# Binder notebook: a charged and greasy face on a Weissella DUF2513 protein

The target is a DUF2513 domain-containing protein from Weissella, and the binder is a minibinder built from three helices. The site poses a mixed chemical problem. Oily side chains lie close to acidic ones, a basic residue sits among them, and a loop offers exposed backbone. A binder has to cover the grease without leaving the charges unanswered. Every structure and every binding effect described here is a computed prediction, not a laboratory measurement.

Target sequence: MKLLEDNVRSVLLDMEDHMKLHEDWQNRDLMDASERTKINIDDYVYTIDNLLDGGYILGKRLGTMGDGDIYMIKSLSFSGHQFLDTVRSPEIWRQTKNVTSKVGSVTVEILSQVATNIISKQLGLN

Starting binder sequence: DLEERAKKVLEEFRKKNPNNSKFKASYLYSFVLSEKIKGGDPSDEEIREIIREARRLWERIKRSQQ

Modelled complex:
């Protein structure tokens, strides 16, 4: 299954907008968010897995031996907020995707590194 | 009654996701978790024990609807 760049950004933006302090998101919340973002549930869950693995969201994922995994998402992490801030601008995001489209596979870490480099170059030109 | 509320949760899932059976069991497990965990940071073993209970509940509900 391929990680889609737009799903990474969309999932994080939706979490920022709808996730409330002291309210964990569980499987029911993830399915609601999948519907809200118009990302099919398989791609949504795959995006969540990559965000958890990269430490961009805080939470737990537990296997159920073939019944689907259980998620308990607490919040965006500090790194998750920083990533979202770097890719929030549509222009920065467009430039990030232009660079990453030339790579055979994309991870959240690559997206983060590319976006940060774009911003650093813009600041360094002064 | 947990079993009756669980049946309502599964009916809600079916209405919202009529063509999706893939996440039905884990949707129920997640509901049972939220009912039994009242906050804090439960250990993985505590969560797995609740999932085992939820799995038994899931099997009972499946039998009652056949």

On the target, Met31, Ile41, Val45, Leu62, Ile70 and Met72 supply the greasy surface. Asp32, Glu35, Asp42 and Asp67 bring negative charge, and Arg28 brings positive charge. In the starting model, binder helix 1 places Phe13 on target Met31 and pairs Lys16 with target Asp32. Helix 2 runs through the middle of the interface, with Phe23, Ser26, Tyr27, Tyr29 and Ser30 all in contact. Helix 3 adds Ile47, Ile51 and Arg55 along the strands and the nearby loop.

## Ser34 to Arg

The first candidate changes binder position 34, on helix 2. The serine there makes only slight contact with target Gln26. The swap to arginine is predicted to be beneficial, and it enters the working design. In the model, Arg34 lies against target Gln26 and forms a salt bridge with target Asp29. A likely reason is that the longer, positively charged chain reaches an acid that serine cannot.

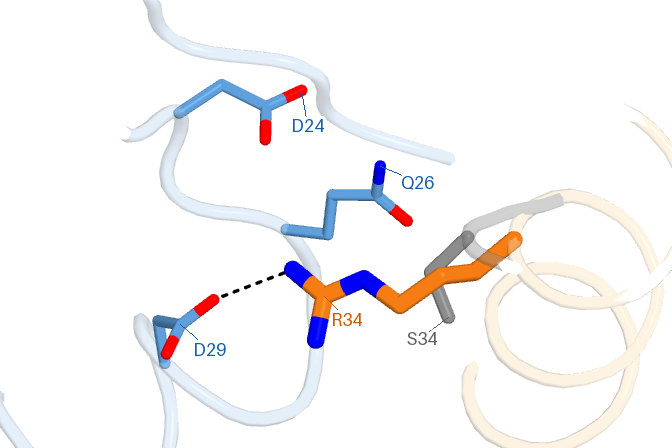
Close-up of Ser34 to Arg, with the old side chain gray, the new one orange and target residues Asp24, Gln26 and Asp29 blue. In every panel, a dashed line is a polar contact in that particular model; the text follows the consensus of the predictions, so the two can differ.

## Phe13 to Trp

Phe13 sits on binder helix 1, its ring resting on target Met31. This candidate replaces it with tryptophan, a larger aromatic. The swap is computed to be unfavorable, so phenylalanine stays. Trp13 makes only marginal contact with Met31, and binder Tyr27 no longer packs on target Asn27. The bulkier ring system probably suits this spot less well than the smaller one.

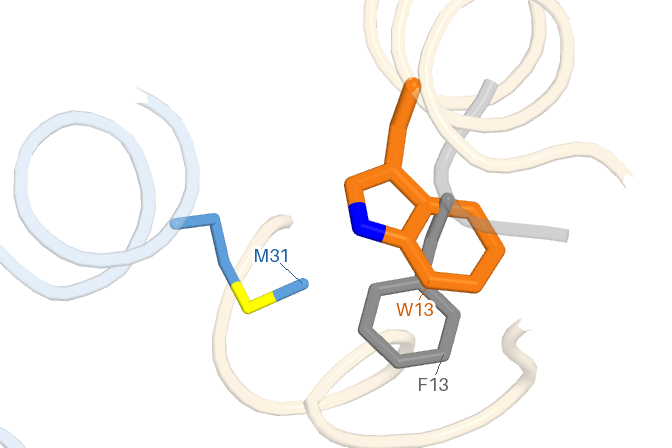
Close-up of Phe13 to Trp, with target Met31.

## Phe31 to Glu

On binder helix 2, Phe31 has no lasting contact with the target, although target Arg28 is in the neighborhood. The candidate puts glutamate in its place. This swap is predicted to boost binding by a large margin, and the working design now carries it. Glu31 packs on target Arg28 and forms a salt bridge with it. The gain plausibly comes from giving that positive charge an acidic partner. A few greasy contacts elsewhere disappear, including binder Ile47 on target Leu62, but the predicted balance is still strongly positive.

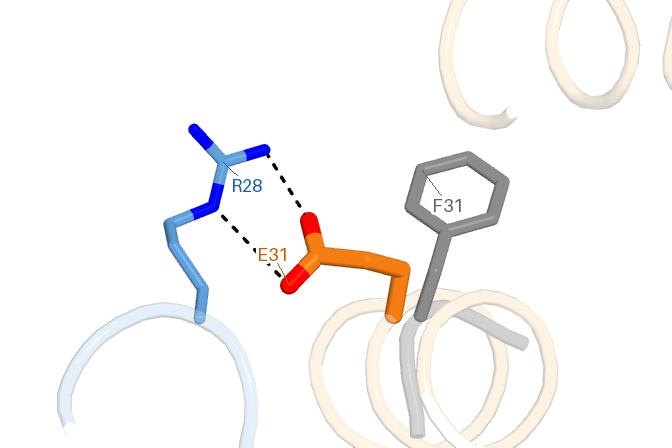
Close-up of Phe31 to Glu, with target Arg28.

## Lys16 to Arg

Lys16, on binder helix 1, holds a salt bridge with target Asp32. The candidate keeps the positive charge but swaps lysine for arginine. It is computed to be favorable, and Arg16 is carried forward. The new side chain pairs with both target Asp32 and target Glu35, and also packs on target Met31. Arginine's larger charged group is a reasonable explanation, since it can serve two acids at once. Binder Lys22 loses its salt bridge with target Asp42 in this model, so the change is not all gain.

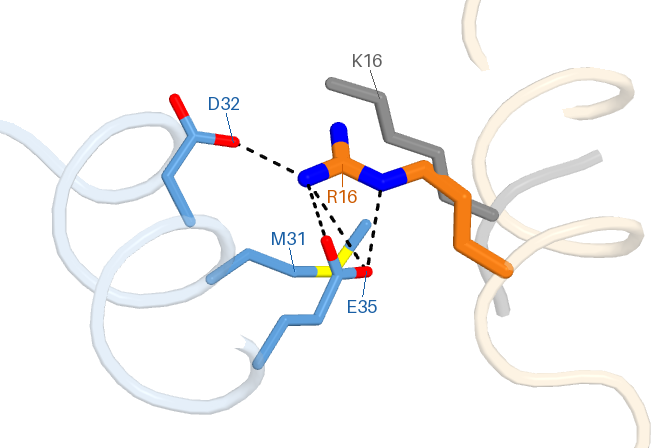
Close-up of Lys16 to Arg, with target residues Met31, Asp32 and Glu35.

## Leu33 to Trp

Leu33 is a greasy residue on binder helix 2 that packs on target Ile70. Here it becomes tryptophan, which is also greasy but much larger. The swap is predicted to be strongly deleterious, and the working design keeps leucine. Trp33 packs on target Met72 instead of Ile70, and binder Ser30 loses its own contact with Ile70. The likely problem is size: the space that holds leucine may not take so large a side chain.

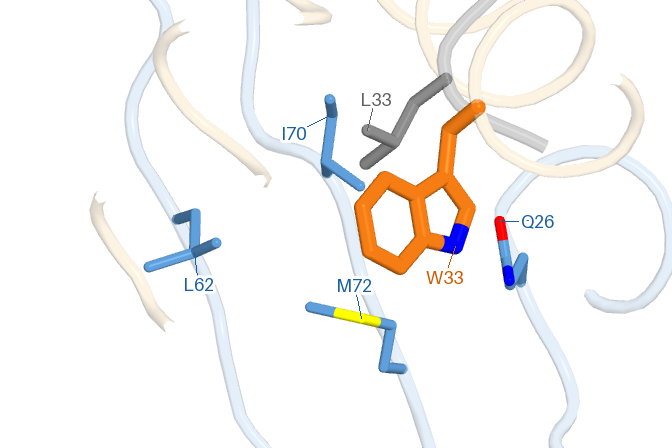
Close-up of Leu33 to Trp, with target residues Gln26, Leu62, Ile70 and Met72.

## Arg34 to Gln

The next candidate returns to binder position 34. With Glu31 and Arg16 in place, Arg34 now packs on target Arg28, where two like charges sit close together. Glutamine removes the charge and keeps a polar chain. The swap is predicted to be neutral, and Arg34 is retained. Gln34 packs on target Gln26 instead. Relief from the like charge and loss of the Arg28 contact may roughly cancel.

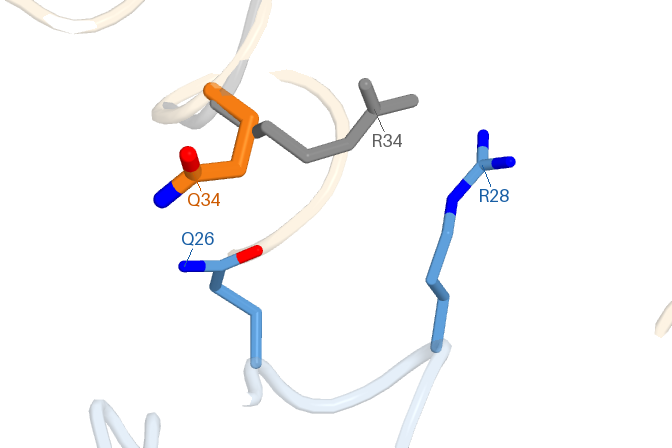
Close-up of Arg34 to Gln, with target residues Gln26 and Arg28.

## Phe23 to Leu

Phe23, near the start of binder helix 2, packs on target Asn27, Ile41 and Val45. Leucine is greasy too, but smaller and without a ring. This swap is predicted to diminish binding, and phenylalanine remains. Leu23 keeps no steady contact with the target, and binder Tyr27 stops packing on target Arg28. The shorter side chain probably cannot fill the space that the ring covers.

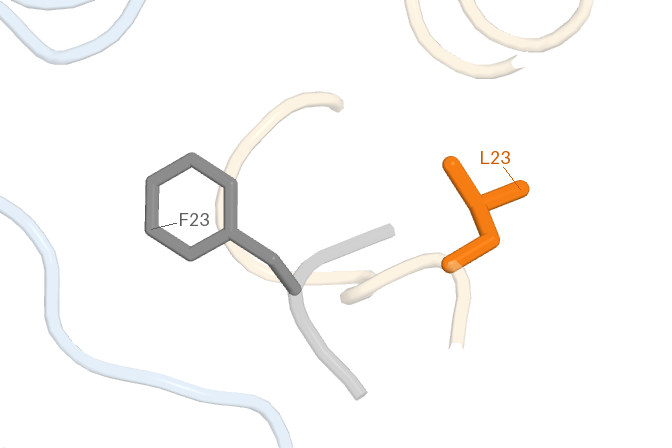
Close-up of Phe23 to Leu, with the old binder laid onto the new pose and no target residue close enough to be drawn.

## Arg16 to Met

Arg16 on binder helix 1 packs on target Met31 and pairs with target Asp32 and Glu35. Methionine offers a flexible, greasy chain with no charge. The candidate is computed to be highly unfavorable, and Arg16 stays. Met16 still packs on Met31, but both salt bridges are gone. That suggests the greasy contact alone does not make up for leaving two acids without a positive partner.

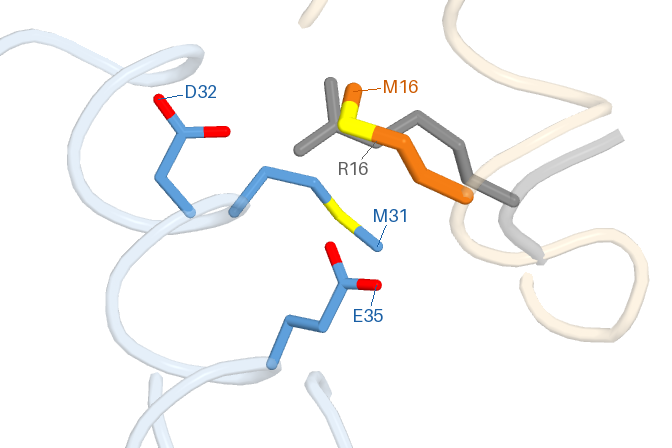
Close-up of Arg16 to Met, with target residues Met31, Asp32 and Glu35.

## Arg34 to Glu

Position 34 on binder helix 2 is tested again, this time with its charge reversed. Arg34 still packs on target Arg28 with like charges close together, and glutamate replaces it. No real change in binding is predicted: the swap is neutral, and arginine stays. Glu34 hydrogen-bonds to target Gln26 rather than pairing with Arg28, while binder Glu31 no longer packs on Arg28. One local gain may simply offset one local loss.

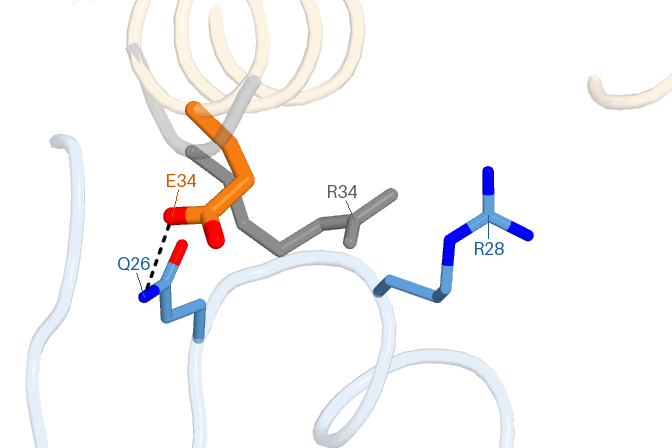
Close-up of Arg34 to Glu, with target residues Gln26 and Arg28.

## Tyr27 to Glu, Glu31 to Phe, Glu46 to Gln

This candidate makes three swaps in the binder. Tyr27, on helix 2, packs on target Asn27, Arg28 and Met31, and becomes glutamate. Glu31, which pairs with target Arg28, goes back to phenylalanine. Glu46, on helix 3 and without steady target contact, becomes glutamine. Together they are predicted to be strongly deleterious, and none is kept. Glu27 holds on to Arg28 but not to Asn27 or Met31, Phe31 finds no lasting contact, and Gln46 is as uninvolved as before. Loss of the ring at 27 and of the acid at 31 could both contribute, but the combination cannot divide the blame.

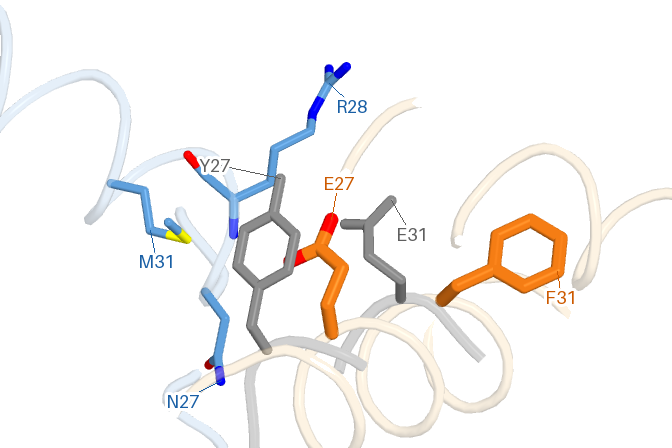
Close-up of Tyr27 to Glu and Glu31 to Phe, with target residues Asn27, Arg28 and Met31.

## Lys22 to Tyr, Ser26 to Tyr, Arg34 to Trp

Three binder positions change to large aromatics. Lys22, in the loop before helix 2, grazes target Asp42 and Asp67. Ser26 is deeply involved: its backbone hydrogen-bonds to target Asn27 and to the backbone of Asp67, its side chain hydrogen-bonds to the backbone of Asp69, and it packs on Gly68 and Asp69. Arg34 packs on target Arg28. The set is predicted to diminish binding severely, and the working design is unchanged. The model does not settle on a trustworthy placement, so its contacts cannot explain the result or single out one swap. Crowding at the small Ser26 is a possible cause, not an isolated one.

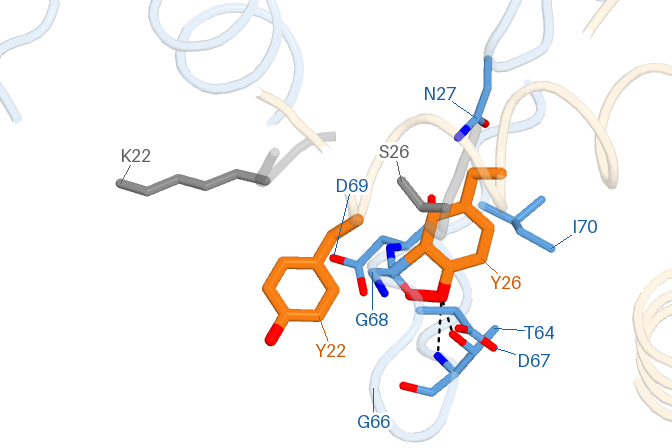
Close-up of Ser26 to Tyr and Lys22 to Tyr, with target residues Asn27, Thr64, Gly66, Asp67, Gly68, Asp69 and Ile70.

## Ser30 to Leu

Ser30 is a small residue on binder helix 2, packed on target Asn27 and Ile70. Leucine adds bulk and grease. The swap is computed to be very unfavorable, and serine stays. Leu30 touches target Gln26, Asn27 and Arg28, but not Ile70, and neighboring Ser26 loses its backbone hydrogen bonds to Asn27 and Asp67. The larger chain probably crowds a close-fitting stretch of the helix, and its new neighbors are polar.

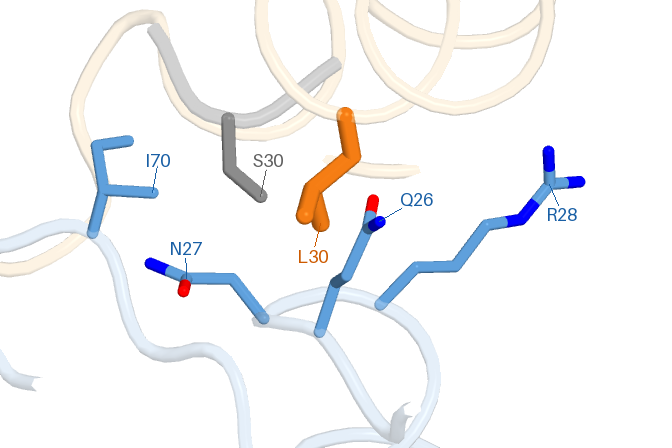
Close-up of Ser30 to Leu, with target residues Gln26, Asn27, Arg28 and Ile70.

## Tyr27 to Arg

Tyr27 on binder helix 2 is tested alone here, its ring lying over target Asn27, Arg28 and Met31. Arginine is long enough to reach but is charged and not aromatic. A large drop in binding is predicted, so tyrosine remains. Arg27 still packs on Arg28 and Met31 but leaves Asn27, and binder Glu31 no longer packs on Arg28. A charged chain is probably a poor substitute for a ring here.

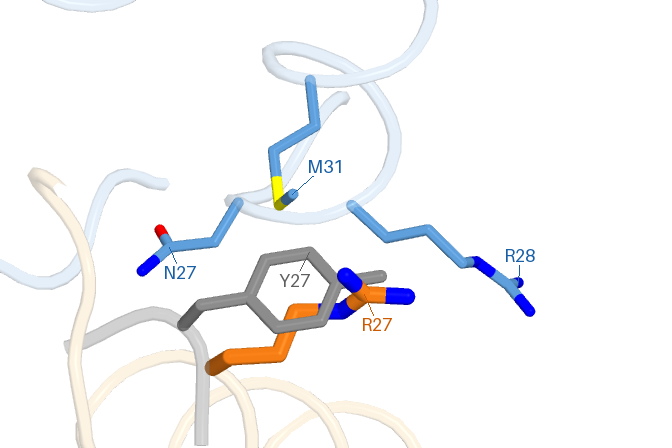
Close-up of Tyr27 to Arg, with target residues Asn27, Arg28 and Met31.

## Arg16 to Gln

Binder Arg16, with its salt bridges to target Asp32 and Glu35 and its packing on Met31, is now swapped for glutamine, which is polar but uncharged. The candidate is predicted to be strongly deleterious, and arginine is kept. Gln16 makes only slight contact with Asp32. Polarity without positive charge seems too little for this acidic pair.

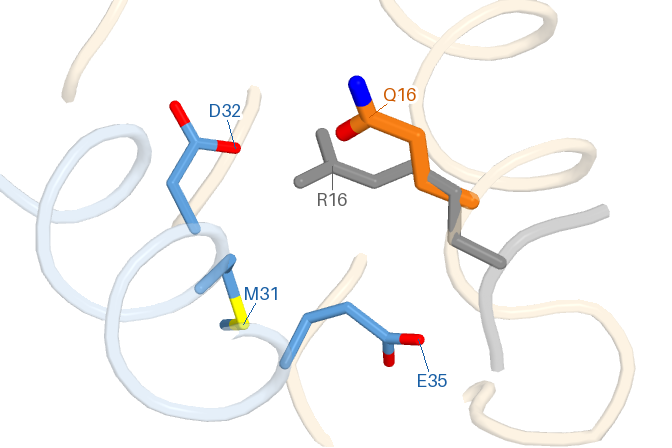
Close-up of Arg16 to Gln, with target residues Met31, Asp32 and Glu35.

## Tyr27 to Trp

This candidate keeps an aromatic at binder position 27 but makes it larger. Tyr27 packs on target Asn27, Arg28 and Met31. The change to tryptophan is computed to be unfavorable, and tyrosine stays. Trp27 still covers Asn27 and Met31 but gives up Arg28. Extra size is the likely drawback, since aromatic character is preserved.

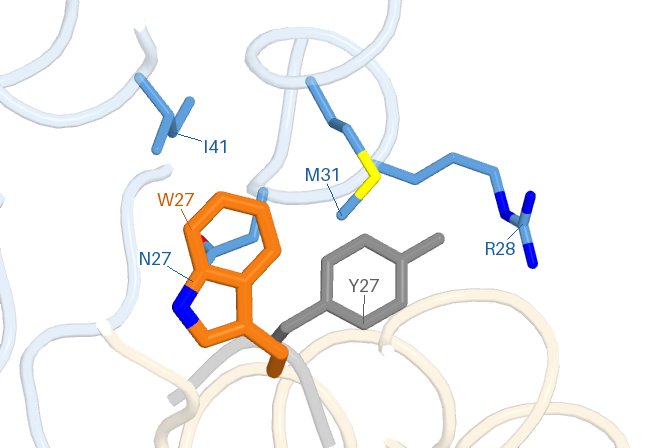
Close-up of Tyr27 to Trp, with target residues Asn27, Arg28, Met31 and Ile41.

## Tyr27 to Phe, Arg55 to Lys, Glu59 to Tyr

Three more binder swaps arrive together. Tyr27 becomes phenylalanine, losing only its hydroxyl. On helix 3, Arg55, which pairs with target Asp67 and hydrogen-bonds to the backbone of Thr64, becomes lysine. Glu59, with no steady target contact, becomes tyrosine. The set is predicted to be beneficial, and all three swaps join the working design. Phe27 keeps all of Tyr27's packing, Lys55 keeps both of Arg55's interactions, and Tyr59 now packs on Asp67 and hydrogen-bonds to it. The new Tyr59 contact is a plausible source of the gain, but no candidate tests it alone.

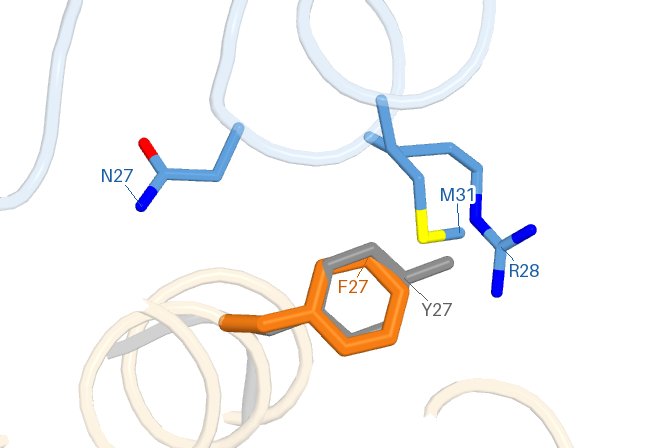
Close-up of Tyr27 to Phe, with target residues Asn27, Arg28 and Met31.

## Ser43 to Thr

Ser43 lies in the binder loop before helix 3 and has no steady contact with the target. Threonine is slightly larger and similarly polar. The swap is predicted to be neutral, and serine stays. Thr43 makes no steady contact either, which fits the flat result.

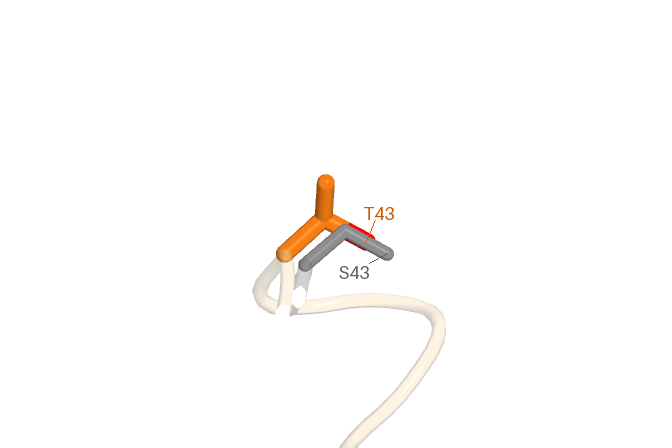
Close-up of Ser43 to Thr, with no target residue close enough to be drawn.

## Asp41 to Glu

Asp41, in the same binder loop, also has no steady target contact in the current model. Glutamate keeps the negative charge on a longer chain. Predicted binding is essentially unchanged, and aspartate is retained. Glu41 does not reach the target in any lasting way, so there is little to shift the balance.

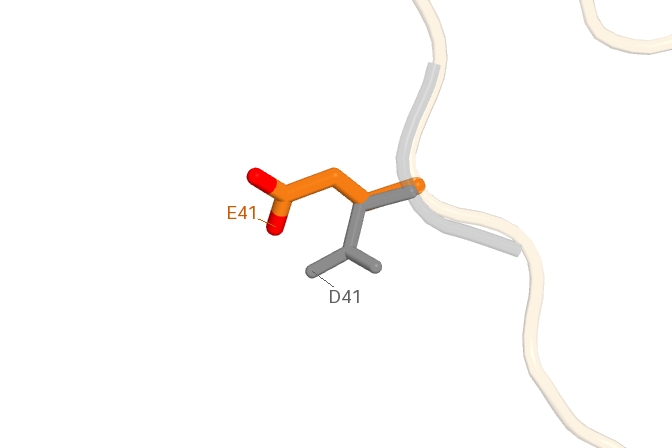
Close-up of Asp41 to Glu, with no target residue close enough to be drawn.

## Arg16 to Tyr

Arg16 on binder helix 1 packs on target Met31 and pairs with target Asp32 and Glu35, while sitting near the like charge of target Arg28. Tyrosine brings a ring and a hydroxyl but no positive charge. The swap is predicted to be deleterious by a wide margin, and Arg16 stays. Tyr16 packs on Met31 and Glu35 and hydrogen-bonds to Asp32, so contact itself is not missing. The absent positive charge is the likelier fault.

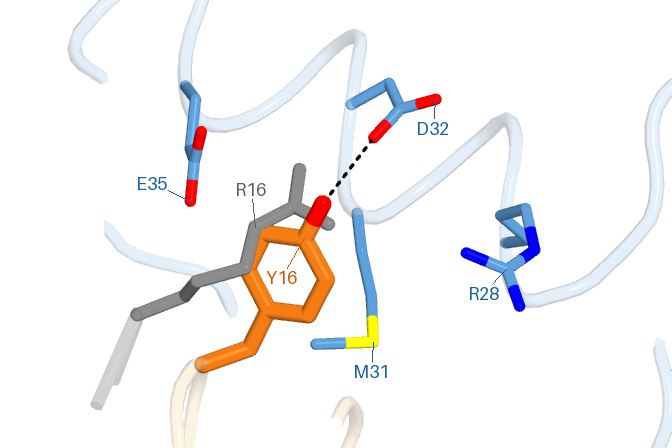
Close-up of Arg16 to Tyr, with target residues Arg28, Met31, Asp32 and Glu35.

## The design that stands at the end

The best design overall is the one that already carried Ser34 to Arg, Phe31 to Glu and Lys16 to Arg when it took on Tyr27 to Phe, Arg55 to Lys and Glu59 to Tyr. It is predicted to bind far better than the starting design, and its modelled interface is confident.

Final binder sequence: DLEERAKKVLEEFRKRNPNNSKFKASFLYSEVLREKIKGGDPSDEEIREIIREAKRLWYRIKRSQQ

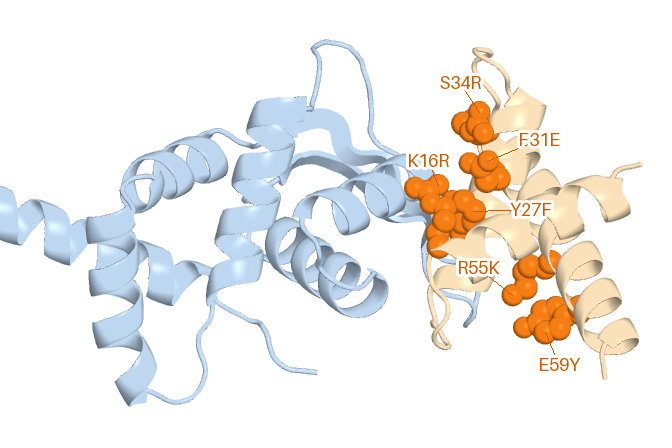
The whole final complex, with the target pale blue, the binder pale orange and the side chains that differ from the start shown as orange spheres.

## What this target wants from a binder

The predictions favor arginine at binder position 16, facing target Asp32 and Glu35. Lysine is the weaker positive choice, and methionine, glutamine and tyrosine all fare far worse. At position 31 they favor glutamate, facing target Arg28. Matching charge at these two places is the clearest lesson.

The greasy surface calls for side chains of the right size. Phenylalanine is favored at 13 over tryptophan, and at 23 over leucine. Leucine is favored at 33 over tryptophan. Position 27 wants a ring no larger than tyrosine's: tryptophan is worse and arginine far worse, while phenylalanine is accepted within a favorable set, though its own effect is unknown.

Along the middle of helix 2, small residues appear to matter. Serine at 30 is clearly preferred to leucine. Serine at 26 makes many contacts with the target's Asp67 to Asp69 loop and is best left small, although its only replacement came alongside two others. Lysine at 55 and tyrosine at 59 both engage target Asp67, but their separate contributions remain open.

Position 34 is forgiving: arginine improves on serine at first, yet glutamine and glutamate later match it. Positions 41 and 43 matter little in the conservative swaps tried. What the predictions advise against is removing positive charge at 16, forcing bulk into 30 or 33, and giving up the aromatic ring at 23 or 27.